# Reshaping a minibinder against a Brevundimonas DUF3297 protein

The target is a DUF3297 family protein from Brevundimonas, and the sequence used here may be just one domain of it.

Target sequence: MSDTLPDRLSVDPSSPFHDGELLARGIGIRFKGEEKTNVEEYCISEGWVRLALGNRVDRKGKPLTVKLQGPVEAFIKAD

The binder is a helical miniprotein of 76 residues.

Starting design: SRDARRFIRYLFAFLETGDMKLYDRMLNIFRRNDRRSVKRMIREARRAVRRVDPSNEDSAEQVFDALLYQVGYDNQ

Folding the sequences together gives this model.
């Protein structure tokens, strides 16, 4: 049963932390208690999120991001 | 300058909250300033982060790089 979310998860298919089936269930992220909708990757044990900075991409075609430190909660957005 | 003080204020608030409205305000500041002024603002902001909130130094550098890229002042 995969009701628990992993410690680290990435939306990037090339990442070893990618899990497309889990992402398809709809994942919500809170950073410092506030839900964020632009999270590209999180890590609960290390306490960070990587946020997409708008719709812009870098030279490699990947989203421009910044990694911010702080408490992270992840949850499945059922319904 | 007024823009430099605003940039630093928005940067610290963004690093604390991740609020994209603050990122957009920083981007607007860079868009209305020339390359020399923007680089000066970054130097001042870097010093402020190192003094006040050094654990966010890497995050701040990522913000600087993203803003520079979006206004075309990076070295690419």
């Amino acid at each position: 049963m995969s009701d628990t979310l992993p410690d680290r998860l990435s939306v990037d298919p090339s990442s070893p932390f990618h899990d497309g089936e889990l992402l398809a269930r709809g994942i919500g992220i809170r950073f410092k208690g506030e839900e964020k909708t632009n999270v590209e990757e999180y890590c609960i044990s290390e306490g960070w999120v990587r946020l997409a900075l708008g719709n812009r991409v870098d030279r490699k075609g990947k989203p421009l991001t910044v990694k911010l430190q702080g408490p992270v909660e992840a949850f499945i957005k059922a319904d | 300058s007024r823009d430099a003080r605003r940039f630093i204020r928005y940067l610290f608030a963004f690093l604390e909250t991740g609020d994209m409205k603050l990122y957009d305000r920083m981007l607007n500041i860079f868009r209305r300033n020339d390359r020399r002024s923007v680089k000066r603002m970054i130097r001042e902001a870097r010093r402020a982060v190192r003094r006040v909130d050094p654990s966010n130094e890497d995050s701040a550098e990522q913000v600087f790089d993203a803003l520079l890229y979006q206004v075309g002042y990076d070295n690419q």

The site combines strands and loops. The target offers hydrophobic side chains at Leu53, Leu64, Val66 and Leu68, along with basic ones at Lys32, Lys36, Arg50, Arg56 and Lys67. The starting binder meets it with helices 1, 2 and 4. All structures here are modeled, so every effect on binding is a prediction and none is a measurement.

## Trial 1: L15V+Q62T+A66T

The binder's Leu15 grazes target Leu68, and its Ala66 grazes Leu53 and Leu64. Its Gln62 rests on target Val66 and hydrogen-bonds to the Lys67 backbone. Our model estimates that L15V+Q62T+A66T diminishes binding. Both threonines find packing partners and Val15 makes a backbone hydrogen bond to target Lys32, but binder positions 59 and 62 lose their bonds to the Lys67 backbone, and Glu16 its backbone bond to Lys32. The extra packing may not repay these losses.

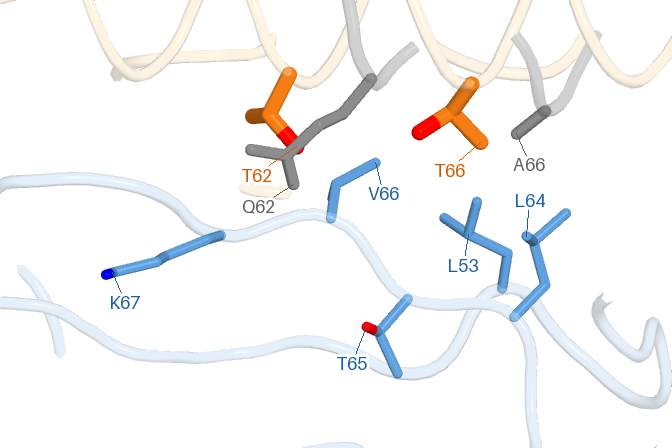
A66T and Q62T near target Leu53, Leu64, Val66 and Lys67, with old side chains gray, new ones orange and target residues blue. Dashes in these pictures mark polar contacts in a single prediction; the discussion ignores those that don't recur across predictions.

## Trial 2: S59A+Q70H

In helix 4, the binder's Ser59 hydrogen-bonds to the backbone of target Lys67, while Gln70 lies against Arg56 and Leu64. The predicted outcome of S59A+Q70H is a gain of affinity, and this becomes the running best. Ala59 only brushes the target, His70 keeps the Arg56 contact, and binder Ala66 settles onto Leu53. Helix 4 may seat better, though I cannot divide the credit between the substitutions.

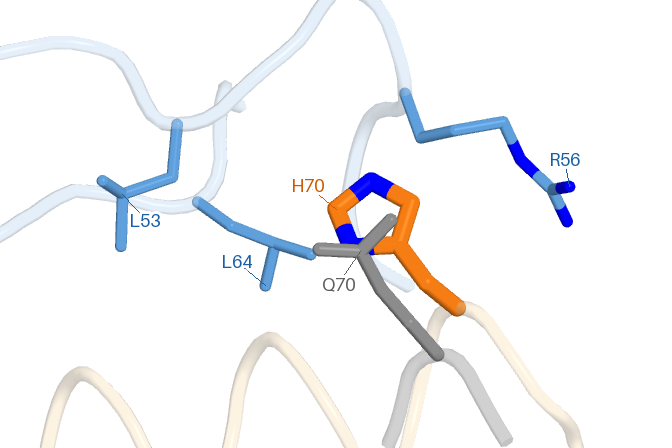
Q70H beside target Leu53, Arg56 and Leu64.

## Trial 3: Q62E

The binder's Gln62 touches target Val66 and bonds to the Lys67 backbone. Carrying Q62E, the binder is expected to attach about as firmly as before, so the running best stays. Glutamate preserves these interactions and adds a salt bridge to target Arg50, while binder Ala66 loses its packing against Leu53. The gain and loss may cancel.

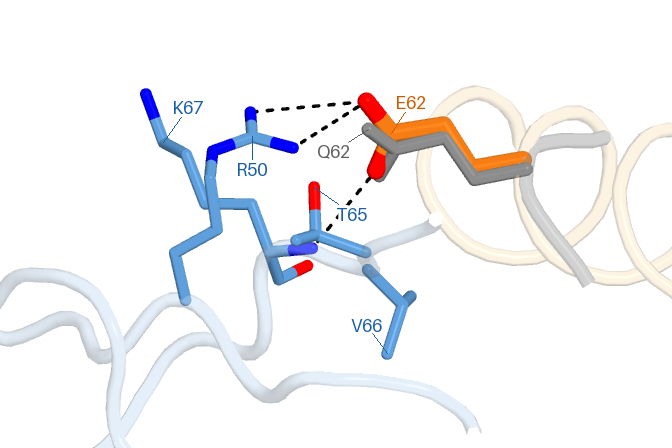
Q62E with target Arg50, Val66 and Lys67.

## Trial 4: Y23W+Q62W

The binder's Tyr23, in helix 2, leans on target Leu53, and Gln62 sits at Val66 and Lys67. Against the running best, Y23W+Q62W is predicted to make a far poorer binder. Trp23 still reaches Leu53 and Trp62 still reaches Val66, but the bond to the Lys67 backbone disappears. That makes position 62 the likelier culprit, though this pair cannot prove it.

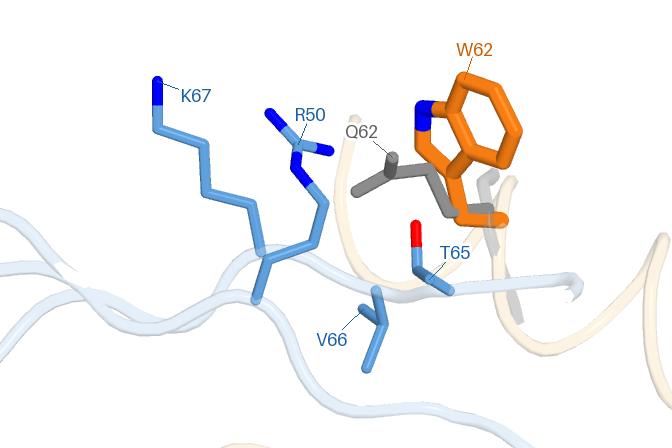
Q62W near target Arg50, Val66 and Lys67.

## Trial 5: L15N+N75R

Both binder residues are peripheral, with Leu15 skimming target Leu68 and Asn75 skimming Arg59. Computed binding strength for the L15N+N75R variant is lower than for the running best. Asn15 remains a glancing contact, while Arg75 brings a positive charge close to target Arg59. Repulsion is a plausible cause, as is the loss of a hydrophobic leucine from helix 1.

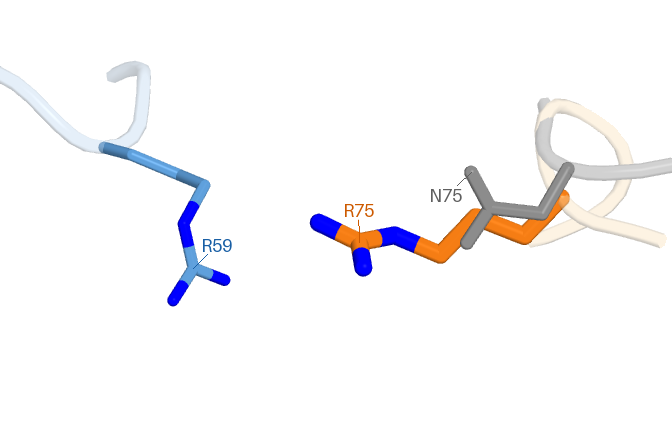
N75R beside target Arg59.

## Trial 6: M20I+Q62F

The binder's Met20 covers target Leu53, and Gln62 links to Val66 and the Lys67 backbone. The sequence containing M20I+Q62F is predicted to bind much more loosely. The model cannot place it reliably, so the new contacts are unknown. Phenylalanine lacks glutamine's hydrogen-bonding group, and branched isoleucine may fit less readily than flexible methionine.

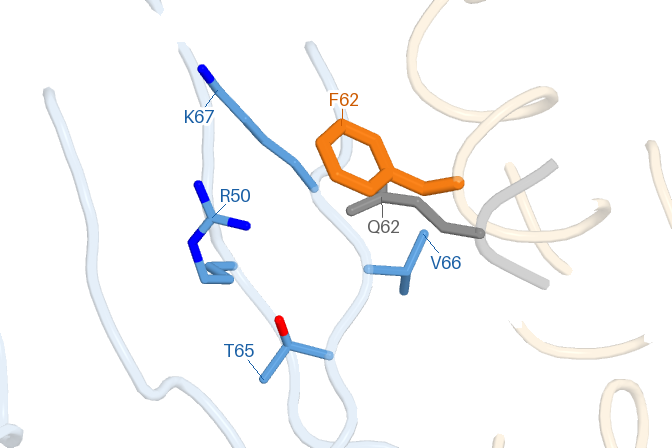
Q62F with target Arg50, Val66 and Lys67.

## Trial 7: E44R+Q62E+Y69K

The binder's Glu44, in helix 3, has no lasting contact with the target. Gln62 holds Val66 and Lys67, while Tyr69 touches Leu64 and bonds to the Val57 backbone. Our model estimates that E44R+Q62E+Y69K boosts binding, and all three substitutions are carried forward.

Glu62 keeps the glutamine's contacts and again pairs with target Arg50. Lys69 retains Leu64 but gives up the hydrogen bond, and Arg44 stays clear of the interface. Since Q62E alone made little difference, the gain probably needs at least one of the others, but the contacts do not show why.

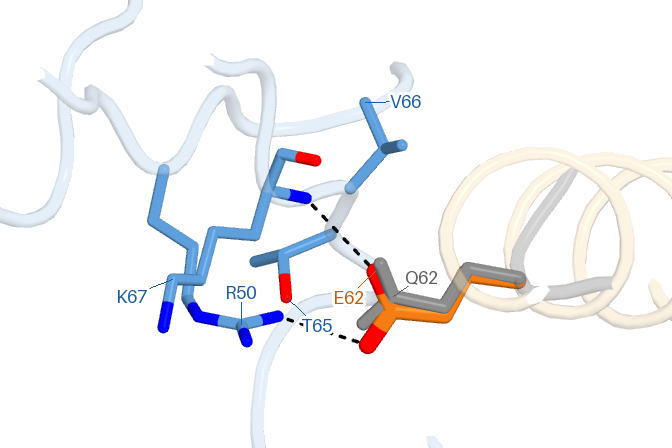
Q62E alongside target Arg50, Val66 and Lys67.

## Trial 8: A66Q

The binder's Ala66 nestles against target Leu53 and Leu64. For A66Q, the prediction is a large loss of affinity, with no dependable placement of the binder. I infer that a methyl group suits this snug hydrophobic spot, and that a long polar side chain keeps helix 4 from approaching.

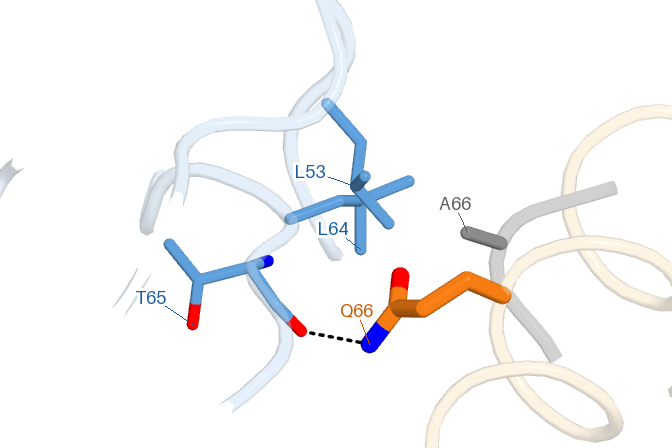
A66Q near target Leu53, Leu64 and Thr65.

## Trial 9: E16D+H70Q

The binder's Glu16 engages target Lys32 through a salt bridge and a backbone hydrogen bond, and His70 lies on Arg56. With E16D+H70Q, the binder should attach less firmly, according to the model. Asp16 preserves the Lys32 interactions and Gln70 regains Leu64, but binder Phe14 and Ala66 slip off Leu53. This echoes trial 2 and hints that histidine helps the seating, although the shorter aspartate could also matter.

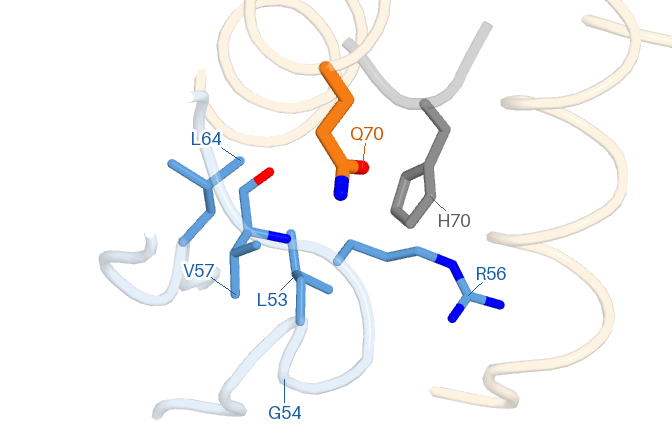
H70Q with target Leu53, Arg56 and Leu64.

## Trial 10: G18V+K69E

The binder's Gly18, in the loop after helix 1, makes a backbone hydrogen bond to target Lys36, and Lys69 rests against Leu64. Relative to the running best, G18V+K69E is predicted to leave a much poorer binder, whose position is uncertain. Valine may resist a turn that glycine makes easily, and the charge reversal at 69 could also contribute.

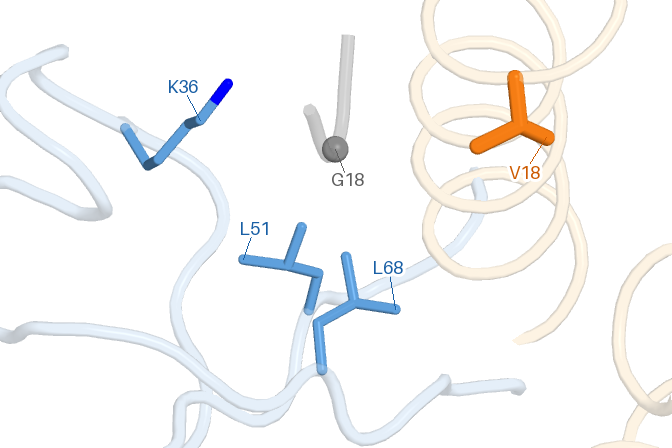
G18V, laid onto the earlier design's pose, near target Lys36, Leu51 and Leu68.

## Trial 11: F14W+Y23D+A66G

The binder's Phe14, Tyr23 and Ala66 all contact target Leu53, with Phe14 also on Val66 and Ala66 on Leu64. Modeled binding strength for F14W+Y23D+A66G falls far below that of the running best, and no trustworthy complex emerges. Tryptophan adds bulk, aspartate puts charge beside a leucine, and glycine removes packing and loosens a helix. Any of these could spoil the hydrophobic patch.

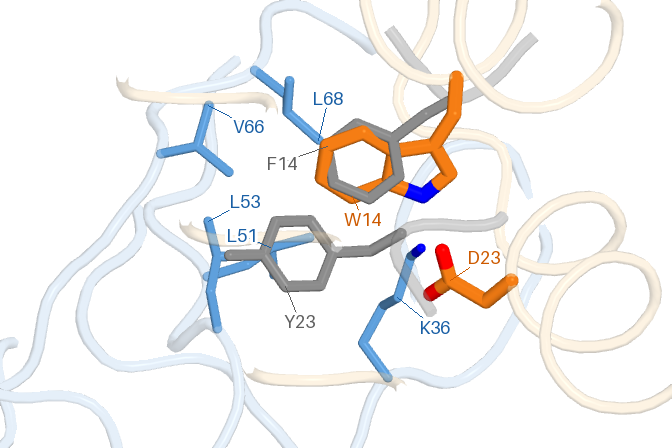
F14W and Y23D around target Leu53, Val66 and Leu68.

## Trial 12: T17S

The binder's Thr17 hydrogen-bonds to target Lys36 through the backbone. The T17S sequence is predicted to bind with about the same tightness, and threonine is kept. Serine makes the same bond, which presumably has no need of the methyl group.

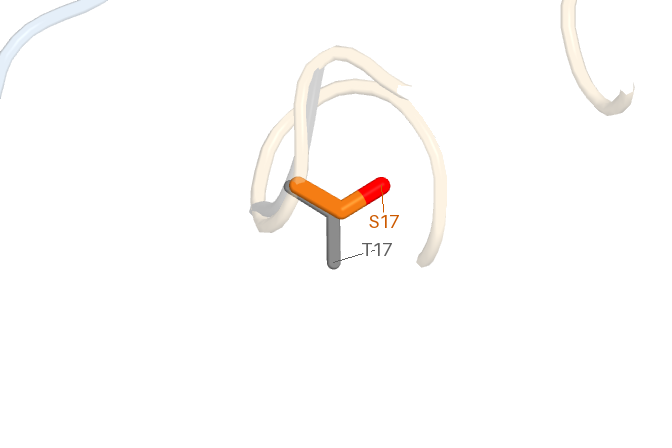
T17S, with no target residue close enough to be drawn.

## Trial 13: E62I

The binder's Glu62 pairs with target Arg50, lies on Val66 and bonds to the Lys67 backbone. Our model estimates that E62I sharply diminishes binding. Isoleucine keeps only the Val66 contact, and neighboring binder Val63 loses its own hold on Val66. Glutamine did about as well as glutamate without the salt bridge, so the backbone hydrogen bond looks like the more important polar interaction.

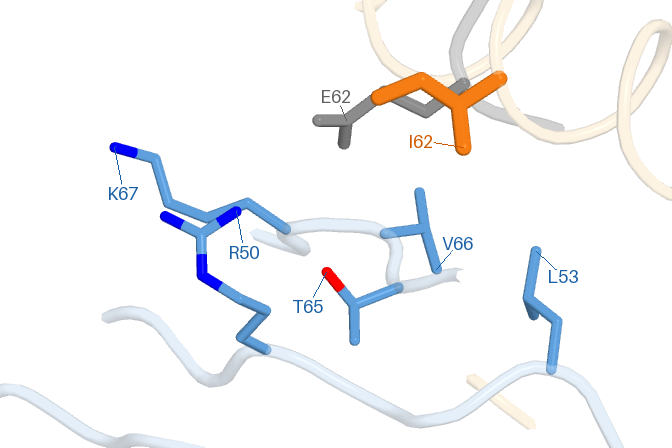
E62I with target Arg50, Val66 and Lys67.

## Trial 14: Y23W

The binder's Tyr23 sits against target Leu53. For Y23W alone, the model predicts a gain of affinity, making this the running best. Trp23 spans Leu53 and Gly54, while binder His70 now touches Gly54 and hydrogen-bonds to the backbones of Asn55 and Arg56. The larger ring seems to steady this target loop against the binder. That also points to Q62W as the problem in trial 4.

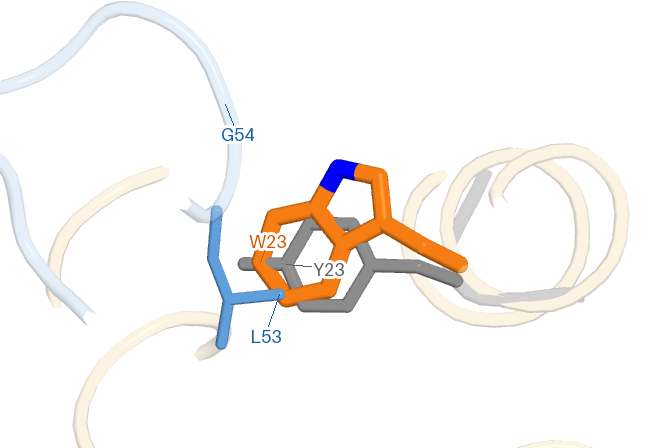
Y23W beside target Leu53 and Gly54.

## Trial 15: A59M+H70K

The binder's Ala59 lightly touches target Val66, Lys67 and Leu68, while His70 grips the loop from Gly54 to Arg56. Carrying A59M+H70K, the binder is expected to attach far less firmly. Met59 gains packing along Lys67 to Gln69, but Lys70 abandons the loop for Leu64. Binder Phe14 also loses Leu53, Gly18 loses Lys36, and Trp23 loses Gly54. Such widespread losses suggest that the binder shifts, which either substitution could cause.

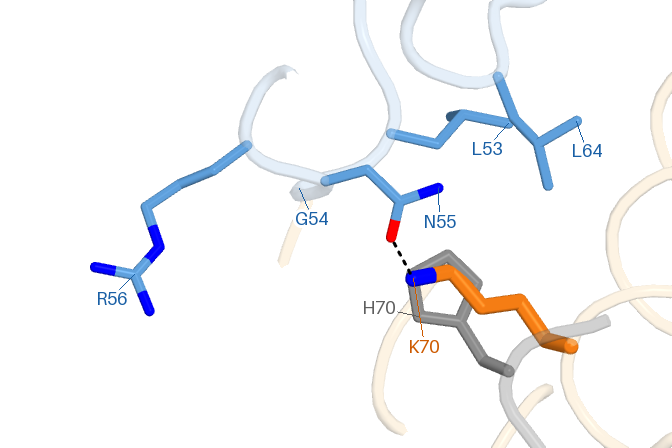
H70K near target Gly54, Asn55, Arg56 and Leu64.

## Trial 16: F14L+L15S+E16M

In helix 1, the binder's Phe14 covers target Leu53 and Val66, Leu15 grazes Leu68, and Glu16 holds Lys32. Against the running best, F14L+L15S+E16M is predicted to give a far poorer binder, with no convincing docked position. The substitutions remove an aromatic ring, a hydrophobic neighbor and an acid together, and their effects cannot be separated.

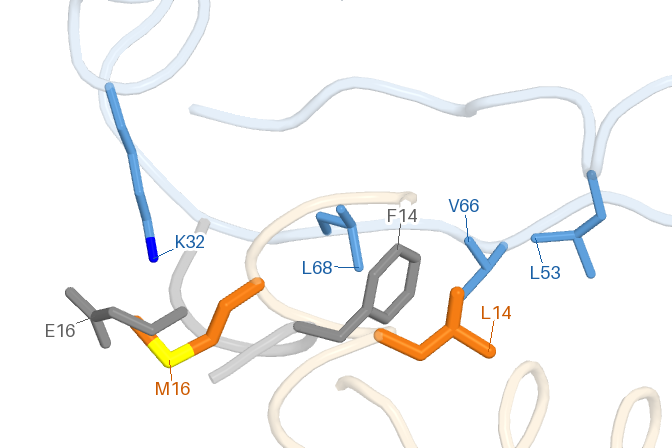
E16M and F14L with target Lys32, Leu53 and Val66.

## Trial 17: W23L+E62R+A66P

The binder's Trp23 lies over target Leu53 and Gly54, Glu62 ties into Arg50, Val66 and Lys67, and Ala66 meets Leu53 and Leu64. Predicted binding strength for W23L+E62R+A66P is much lower than for the running best, and the binding mode is unresolved. Leucine offers less surface, arginine would face the like charge of target Arg50, and proline probably disrupts helix 4.

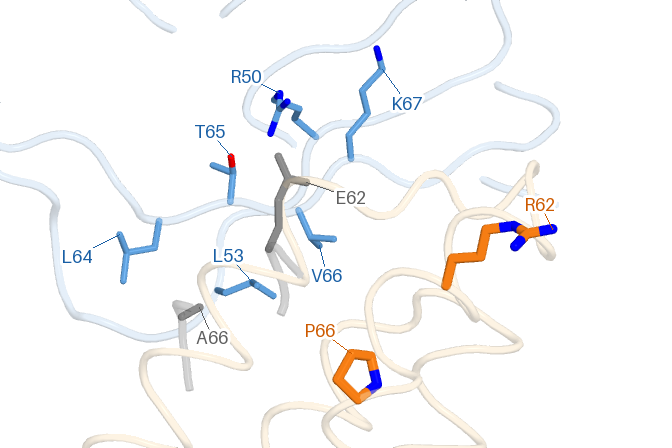
E62R and A66P, laid onto the earlier design's pose, near target Arg50, Leu53, Leu64 and Val66.

## Trial 18: D58E

The binder's Asp58, in helix 4, makes no consistent contact with the target. The sequence containing D58E is computed to bind with essentially unchanged tightness, so aspartate stays. Glu58 keeps the charge and likewise stays off the interface.

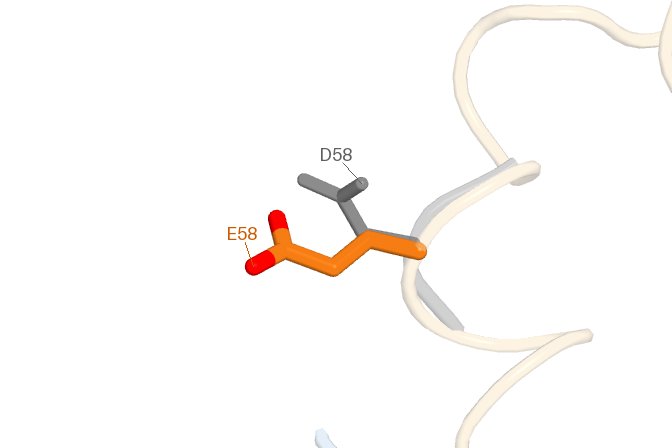
D58E, with no target residue near enough to be shown.

## The final design

The best design overall comes from trial 14 and carries Y23W+E44R+S59A+Q62E+Y69K+Q70H. It is predicted to bind far better than the starting design, with a confidently modeled interface.

Final sequence: SRDARRFIRYLFAFLETGDMKLWDRMLNIFRRNDRRSVKRMIRRARRAVRRVDPSNEDAAEEVFDALLKHVGYDNQ

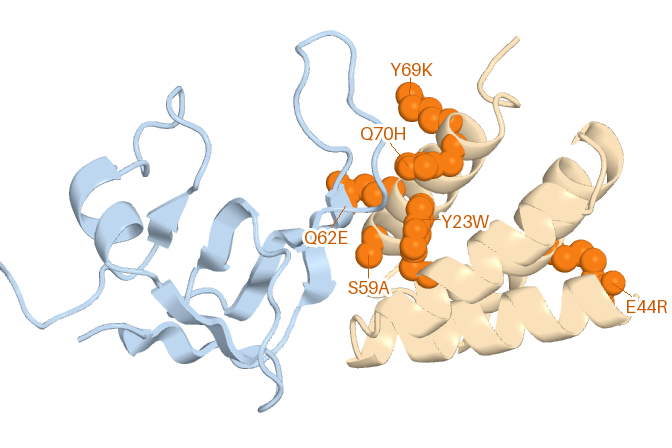
The whole final complex, with the target pale blue, the binder pale orange and side chains that differ from the start as orange spheres.

## What this target wants

The predictions favor a close hydrophobic fit around target Leu53, Leu64 and Val66, supplied by binder Phe14, Met20, Trp23, Val63 and Ala66, with Lys69 also lying on Leu64. Single substitutions support tryptophan over tyrosine at 23 and alanine over glutamine at 66. Phe14 and Met20 change only in combinations, so their requirements are less certain.

Around that patch, the predictions favor polar groups that reach the target's backbone. Binder position 62 does best with glutamate or glutamine bonding to Lys67, and histidine at 70 suits the Gly54 to Arg56 loop. At the end of helix 1, the favored design has an acid at 16 for target Lys32, threonine at 17 (serine also serves) and glycine at 18, the last two making backbone bonds to Lys36.

The models argue against hydrophobic replacements at binder position 62 and against moving away from alanine at 66. More tentatively, they disfavor valine at 18 and new positive charge facing target Arg50 or Arg59. Extra packing does not appear to be worth giving up the backbone hydrogen bonds made by positions 62 and 70.